Changing a nanobody against a DNA-directed RNA polymerase subunit

The target is an amniote DNA-directed RNA polymerase subunit: MAAGCSESPRPPPTGERPVAGPAGVVPCLELPSYAAACALVSGRYSCLVAVPHRRHIALSPRYLSRKRSGIREQLDAELLRYSESLLGVPIAYDNIRVVGELGDIYDDQGHIHLNIEADFVIFCPEPGQKLVGTVNKVSSSHIGCLVHGCFNASIPKPEHMSFEQWQTLEINVGDKLEFDVFRLDSDAAGVFCIRGKLNTE

The starting nanobody, numbered sequentially along its chain, is: QVQLQESGGGLVQAGGSLRLSCVASGRGARITNTVWFRQAPGKERKFVAAILDGETHYAESVKGRFTISRDNAKNTVHLQMNSLKPEDTAVYYCHSGLEGYPFAYWGKGTQVTVSS

Co-folded model of the target and the binder:
Amino acid sequence: MAAGCSESPRPPPTGERPVAGPAGVVPCLELPSYAAACALVSGRYSCLVAVPHRRHIALSPRYLSRKRSGIREQLDAELLRYSESLLGVPIAYDNIRVVGELGDIYDDQGHIHLNIEADFVIFCPEPGQKLVGTVNKVSSSHIGCLVHGCFNASIPKPEHMSFEQWQTLEINVGDKLEFDVFRLDSDAAGVFCIRGKLNTE
Amino acid sequence: QVQLQESGGGLVQAGGSLRLSCVASGRGARITNTVWFRQAPGKERKFVAAILDGETHYAESVKGRFTISRDNAKNTVHLQMNSLKPEDTAVYYCHSGLEGYPFAYWGKGTQVTVSS
């Protein structure tokens, strides 16, 4: 039964803050600066730590006159993704420095090879720990929230909780919610995300 | 279940030494990249030393006094702490990747107390 409806009613303004985008591009959200991320480290249940780390960077020849921009583009691409080298998920970095070399190293393809060091703030939760998120979605099947303003957490309704109990929890968009980490994951774009569970004990 | 366990903490006088160990429990759990952190009461966890991708790193406050090393035969990472000072008093945690596991684990911590 194909009824043609060409009218486009205006949707109500809802959900101003999208959960991580489906196209694999992390929206330019409120990623903290390094200074702001460092301030978050001391927060309750932050699961953030600061670490130094060295990286090998290969820059295409187009960055020859702007190496700093090239380095930052590569480091920015790694934000919000789990790094085995850092043992966590970087959310911010600063204090980039070139290490060990007396000059640029070029390969036979013209790329510029640099060894750099930077200071990173990383997010490194594990199952069984607690986190605090800001609720950004409430549905019949789950609660969505953001941790540190940049990590999606999904907290499903427990299988043994009735739909009526779920609806009476009085958890609203904008609330801060403590929850337990159940599982760590990455979305289709490789962005780190969290499956949580309600803190029932 | 896989767990990391630190050992080797205790009470020591200033100028003394301790050797901490981090061991993974569980079948097939092999330690990879490892970082030591420490946490004094009421403070945040702070970086101490790391082996990351084969390279060692140290916080400035411990350079020359602490040495991180890995014993692959025993699946253990050590932190040798020499010339200990009262400001080194903290709970020390290892944070380590395990081969075959996608995310790193935290140990439960070991207390180090340095008396003046």
């Amino acid at each position: 039964m194909a009824a043609g409806c060409s009218e486009s009613p205006r949707p109500p303004p809802t959900g101003e803050r999208p959960v991580a985008g489906p196209a694999g591009v992390v929206p330019c959200l409120e990623l903290p600066s390094y200074a702001a991320a460092c301030a978050l480290v001391s927060g309750r249940y932050s699961c953030l730590v600061a670490v130094p780390h060295r990286r090998h960077i290969a820059l295409s020849p187009r960055y020859l006159s702007r190496k700093r921009s090239g380095i930052r583009e590569q480091l920015d691409a790694e934000l919000l993704r789990y790094s085995e080298s850092l043992l966590g998920v970087p959310i911010a970095y600063d204090n980039i420095r070139v290490v060990g070399e007396l000059g640029d190293i070029y390969d036979d393809q013209g790329h510029i090879h640099l060894n750099i060091e930077a200071d990173f703030v990383i997010f490194c939760p594990e199952p069984g720990q607690k986190l605090v998120g800001t609720v950004n979605k409430v549905s019949s099947s789950h609660i969505g929230c953001l941790v540190h303003g940049c990590f999606n957490a999904s907290i499903p309704k427990p299988e043994h909780m009735s739909f009526e109990q779920w609806q009476t929890l009085e958890i609203n968009v904008g609330d801060k919610l403590e929850f337990d980490v159940f599982r760590l994951d990455s979305d289709a774009a490789g962005v780190f995300c969290i499956r949580g569970k309600l803190n029932t004990e | 279940q896989v767990q990391l366990q630190e050992s080797g903490g205790g009470l020591v006088q200033a100028g003394g030494s301790l050797r901490l160990s981090c061991v993974a429990s569980g079948r097939g759990a092999r330690i990879t990249n490892t970082v030591w952190f420490r946490q004094a009461p009421g403070k945040e966890r702070k970086f101490v030393a790391a082996i990351l991708d084969g390279e060692t790193h140290y916080a400035e406050s411990v350079k020359g006094r602490f040495t991180i090393s890995r014993d692959n035969a025993k699946n253990t990472v050590h932190l040798q702490m020499n010339s200990l000072k009262p400001e080194d008093t903290a709970v020390y945690y290892c944070h380590s990747g395990l081969e075959g596991y996608p995310f790193a684990y935290w140990g439960k911590g070991t207390q180090v107390t340095v008396s003046s």

Every structure and every shift in binding described here is computed, not measured.

1. Q: Is the nanobody with leucine 52 to threonine and histidine 57 to leucine predicted to bind less well than the starting design? A: Yes, far less well. In the starting CDR2 loop, Leu52 rests against the target's His53 and Leu87, and His57 against its Arg54. The variant cannot be placed reliably on the target, and neither change can be blamed alone. The starting design remains the current lead.

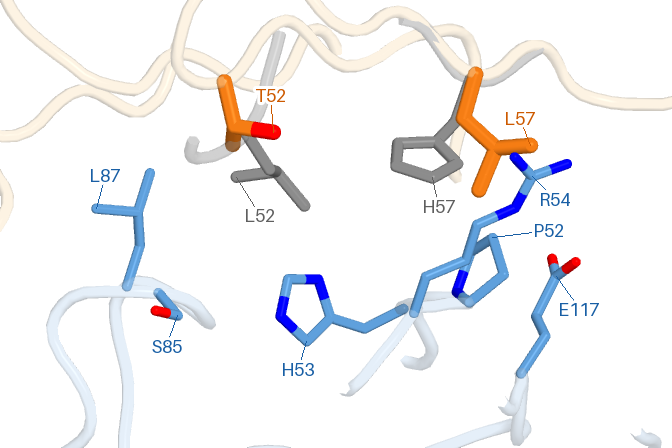
Leucine 52 to threonine and histidine 57 to leucine are overlaid on the earlier pose, with old side chains gray, new ones orange and target residues, including His53, Arg54 and Leu87, blue. The close-ups each come from a single predicted structure, whose polar contacts are dashed; the text follows the consensus of the predictions, so the two can differ.

2. Q: True or false: alanine 104 to glycine makes the nanobody a weaker predicted binder. A: True, much weaker. Ala104 in CDR3 hydrogen-bonds through its backbone to target Tyr82 and touches target Leu87. Glycine yields no dependable model of the complex, perhaps because removing the methyl group costs packing and loosens the backbone.

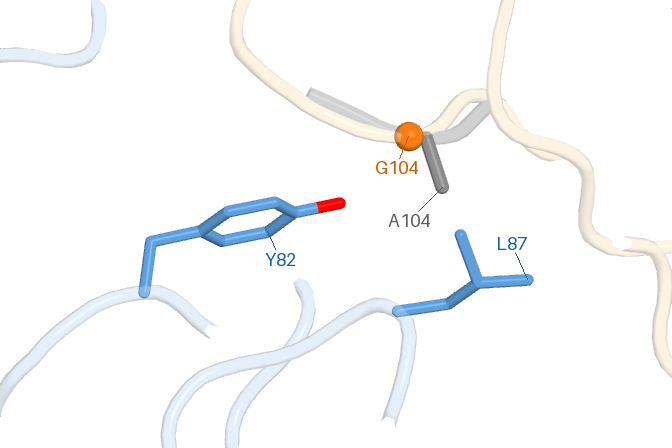
Alanine 104 to glycine is shown beside target Tyr82 and Leu87.

3. Q: In which direction does threonine 34 to aspartate push predicted binding? A: Downward. Either residue at this CDR1 position only grazes target Leu87, so the contacts do not explain the loss. A negative charge may be costly so near a hydrophobic side chain.

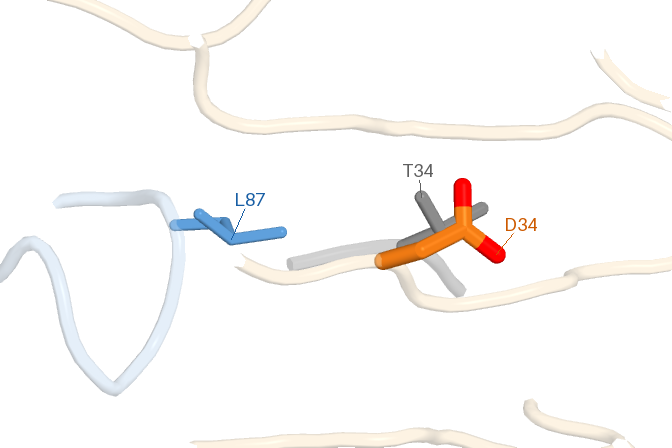
Threonine 34 to aspartate is shown near target Leu87.

4. Q: Which label fits the predicted effect of threonine 34 to serine: beneficial, detrimental or neutral? A: Beneficial, and Ser34 joins the current lead. Serine keeps the hydroxyl and sheds a methyl group. Its contact with target Leu87 is as faint as before, leaving the gain without a clear cause.

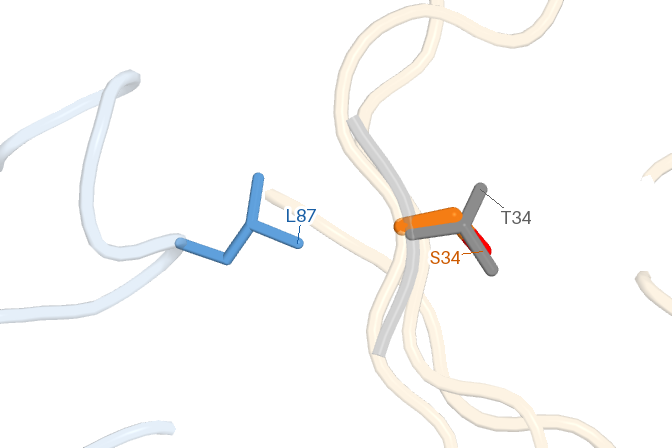
Threonine 34 to serine is shown near target Leu87.

5. Q: Is the serine 34 to tyrosine variant expected to bind less well than the current lead? A: Yes, by a wide margin. Serine only brushes target Leu87, and with tyrosine the nanobody's placement becomes uncertain. The position probably lacks room for an aromatic ring.

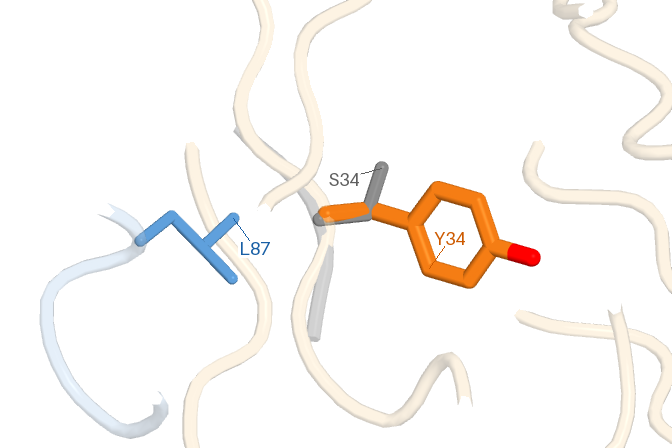
Serine 34 to tyrosine is overlaid on the earlier pose near target Leu87.

6. Q: True or false: aspartate 53 to arginine with proline 102 to arginine weakens predicted binding. A: True, greatly. The binder's Asp53 hydrogen-bonds to target Ser85, while its Pro102 skims target Tyr82. No trustworthy pose emerges for the variant. Two long, positive side chains could disturb that bond or the shape of CDR3, but this round cannot separate them.

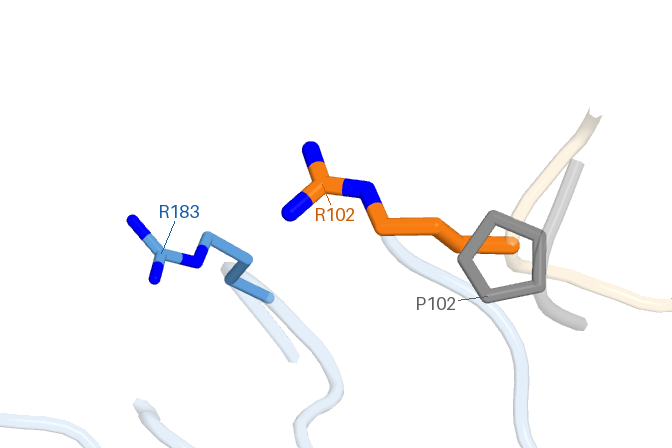
Proline 102 to arginine is overlaid on the earlier pose near target Arg183.

7. Q: Which way does serine 96 to histidine move computed binding? A: Sharply downward. Before and after, this CDR3 residue hardly reaches target Leu87, so the contacts offer no explanation. The larger ring might crowd the nanobody's own neighboring residues.

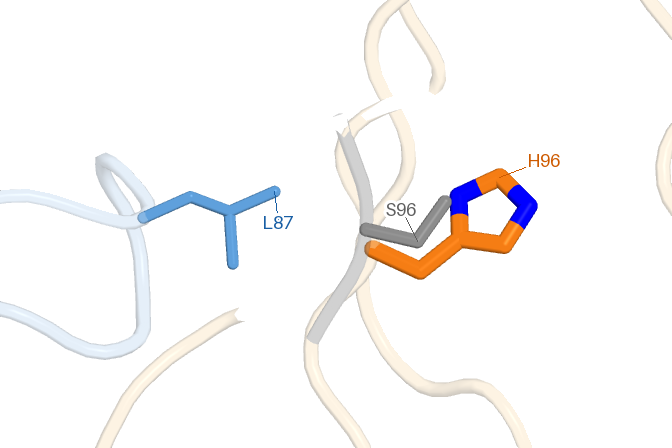
Serine 96 to histidine is shown near target Leu87.

8. Q: Is valine 35 to isoleucine with glutamate 55 to aspartate predicted to be beneficial, detrimental or neutral? A: Neutral. The longer Ile35 packs against target Leu87, which valine only grazes, and either acid at binder position 55 scarcely meets target Arg54. The binder's His57 also gains a hydrogen bond to target Glu117. These added contacts bring no clear advantage, and neither change is kept.

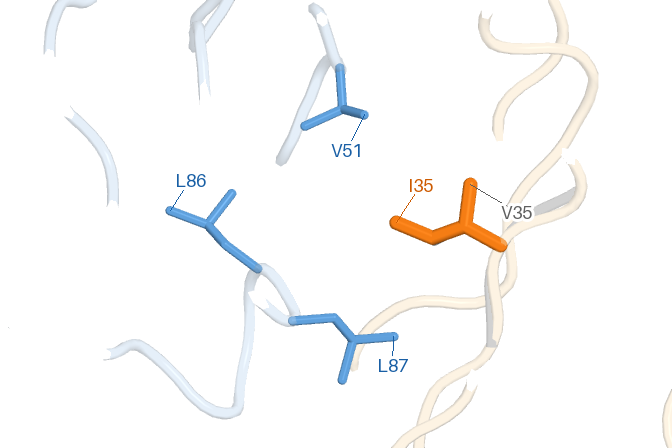
Valine 35 to isoleucine is shown with target Val51, Leu86 and Leu87.

9. Q: Does the variant with threonine 56 to proline and histidine 57 to leucine bind less well in the prediction? A: No, it binds better, and both changes enter the current lead. Leu57 keeps histidine's contact with target Arg54 and adds target Pro52, a suitable partner for a nonpolar side chain, although the binder's Leu52 loses contact with target Leu87. Neither residue at binder position 56 steadily touches the target, but proline may stiffen CDR2. The credit belongs to the pair.

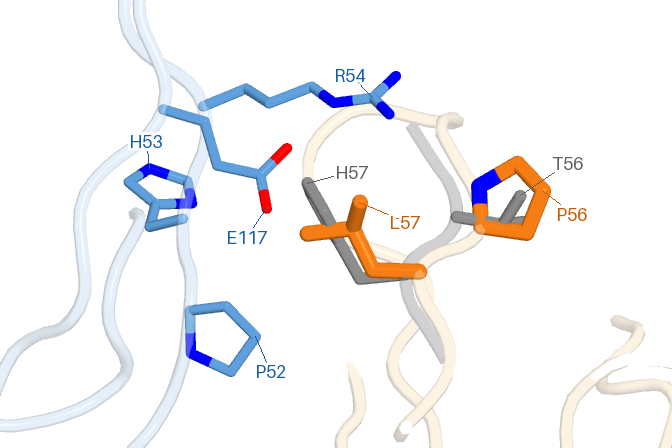
Threonine 56 to proline and histidine 57 to leucine are shown with target Pro52, His53, Arg54 and Glu117.

10. Q: True or false: serine 34 to threonine makes a weaker predicted binder. A: False; binding barely shifts, and Ser34 stays. The touch on target Leu87 remains faint, while the binder's Glu44 picks up target Ser42. Serine's advantage in round 4 may therefore depend on the surrounding sequence.

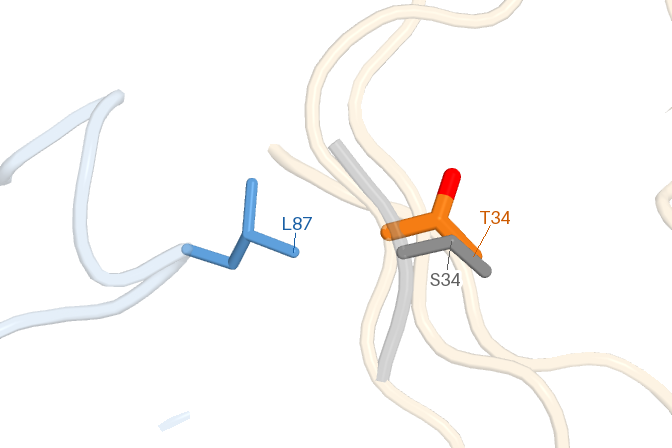
Serine 34 to threonine is shown near target Leu87.

11. Q: In which direction does glycine 97 to asparagine push modelled binding? A: Far downward. Gly97 in CDR3 only skims target Leu87, whereas asparagine hydrogen-bonds to target Tyr82 and the backbone of target Glu84, and lies against Glu84 and Leu87. The binder's Val35 also closes on that leucine. The added contacts do not explain the loss; possibly the loop needs a backbone shape that glycine adopts more easily.

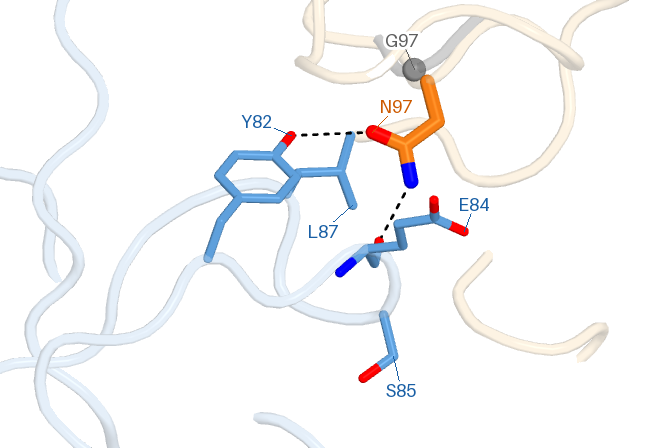
Glycine 97 to asparagine is shown with target Tyr82, Glu84, Ser85 and Leu87.

12. Q: Choose a predicted effect for serine 34 to threonine with phenylalanine 103 to histidine: beneficial, detrimental or neutral. A: Strongly detrimental. Phe103 in CDR3 nestles among the target's Tyr82, Leu184 and Phe192, and the smaller, more polar histidine retains only Leu184. Binder position 34 still just grazes target Leu87. Since Thr34 alone is neutral in this same lead, the loss points to His103, probably through poorer hydrophobic packing.

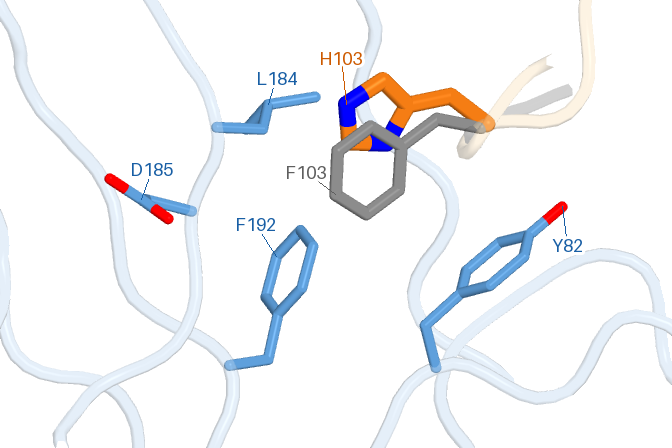
Phenylalanine 103 to histidine is shown with target Tyr82, Leu184, Asp185 and Phe192.

13. Q: Is the variant with valine 35 to leucine and leucine 57 to isoleucine expected to bind less well? A: No, about as well, and the current lead stands. Leu35 goes beyond valine's light touch to pack against target Val51 and Leu87, while Ile57 keeps target Pro52 and Arg54. Both positions seem to tolerate similar aliphatic side chains.

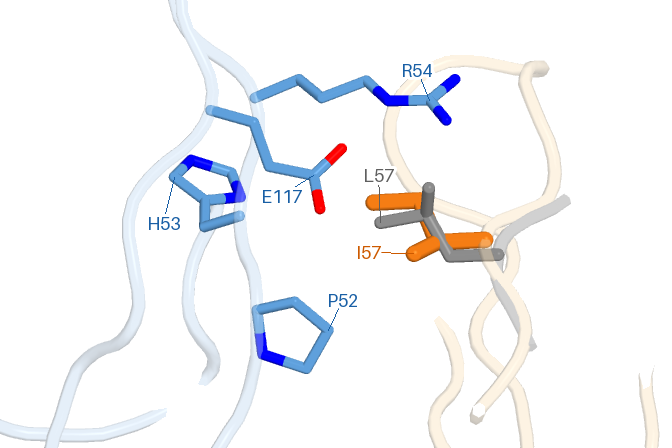
Leucine 57 to isoleucine is shown with target Pro52, His53, Arg54 and Glu117.

14. Q: True or false: leucine 52 to isoleucine weakens predicted binding. A: False, it strengthens it, and Ile52 joins the current lead. The side chain trades target His53 for target Ser85, and the binder's framework Arg45 gains contact with target Val49. Branching nearer the backbone may improve the fit while preserving hydrophobic bulk.

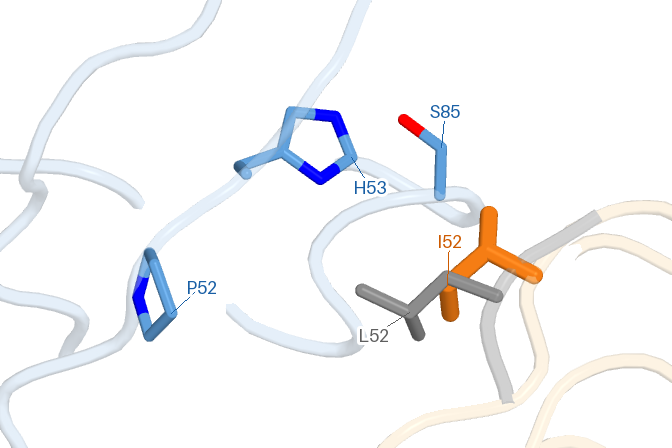
Leucine 52 to isoleucine is shown with target Pro52, His53 and Ser85.

15. Q: Which way does alanine 104 to valine move computed binding? A: Steeply downward. Alanine's contacts with target Tyr82 and Leu87 give way to a complex too uncertain to interpret. Taken with round 2, this suggests a snug site where glycine offers too little and valine too much.

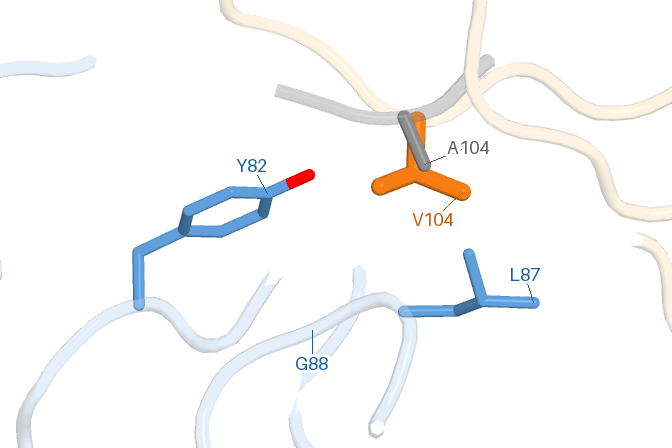
Alanine 104 to valine is shown with target Tyr82, Leu87 and Gly88.

16. Q: Is serine 34 to threonine with isoleucine 52 to threonine predicted to be beneficial, detrimental or neutral? A: Severely detrimental. In the current lead, Ser34 brushes target Leu87 and Ile52 leans on target Ser85; the variant has no reliable placement. The smaller, polar Thr52 is the likelier cause, given rounds 1 and 10, though it is never tested alone.

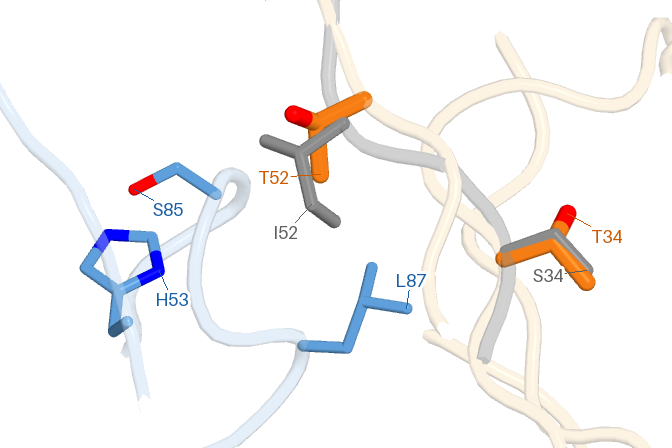
Serine 34 to threonine and isoleucine 52 to threonine are overlaid on the earlier pose near target His53, Ser85 and Leu87.

17. Q: Is the variant with asparagine 33 to valine and alanine 104 to tyrosine predicted to bind less well? A: Yes, far less well. The binder's Asn33 hydrogen-bonds to the backbone of target Glu84 and, like its Ala104, touches target Leu87. The variant's pose is unresolved. Valine's side chain cannot form that bond, and tyrosine may overfill position 104, so either could contribute.

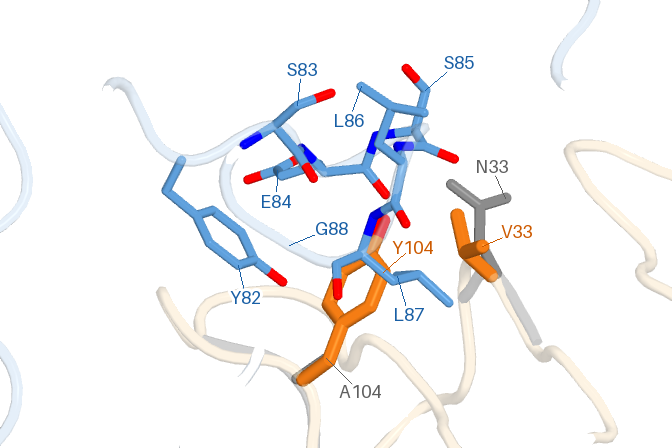
Asparagine 33 to valine and alanine 104 to tyrosine are overlaid on the earlier pose beside target Tyr82 through Gly88.

The best design carries threonine 34 to serine, leucine 52 to isoleucine, threonine 56 to proline and histidine 57 to leucine. It is predicted to bind far better than the start, with a confidently modelled interface. Its sequence is: QVQLQESGGGLVQAGGSLRLSCVASGRGARITNSVWFRQAPGKERKFVAAIIDGEPLYAESVKGRFTISRDNAKNTVHLQMNSLKPEDTAVYYCHSGLEGYPFAYWGKGTQVTVSS

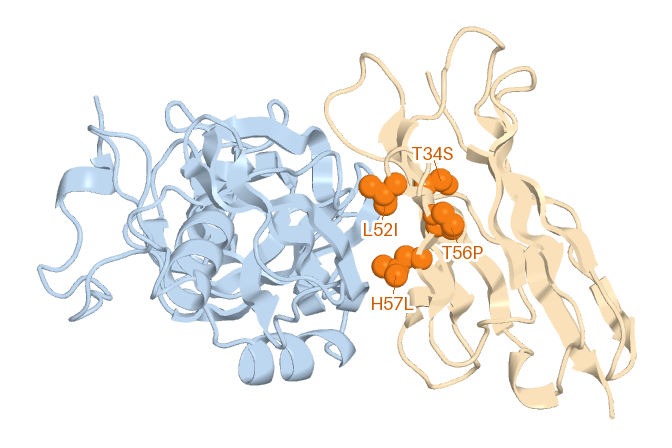
The whole complex shows the target in pale blue, the nanobody in pale orange and the changed side chains as orange spheres.

The predictions favor a binder that surrounds the target's loop residue Leu87 with Asn33, Val35, His95 and Ala104, with Asn33 and His95 also hydrogen-bonding to the target's backbone. They favor a hydrophobic ring, the binder's Phe103, against target Tyr82, Leu184 and Phe192. In CDR2 they prefer Ile52 beside target Ser85, and Pro56 paired with an aliphatic residue at 57 against target Pro52 and Arg54. The framework's Phe37, Phe47 and Trp106 together cover target Val49, Val51 and Pro52, and Trp106 hydrogen-bonds to target Cys124 and Glu126, though no round tests these aromatics.

The predictions also favor keeping the binder's small residues small: serine or threonine at 34, serine at 96, glycine at 97 and alanine at 104. They argue against added bulk at those positions, aspartate at 34, glycine at 104, histidine at 103 and probably threonine at 52. Extra contacts alone are no reason to expect stronger binding.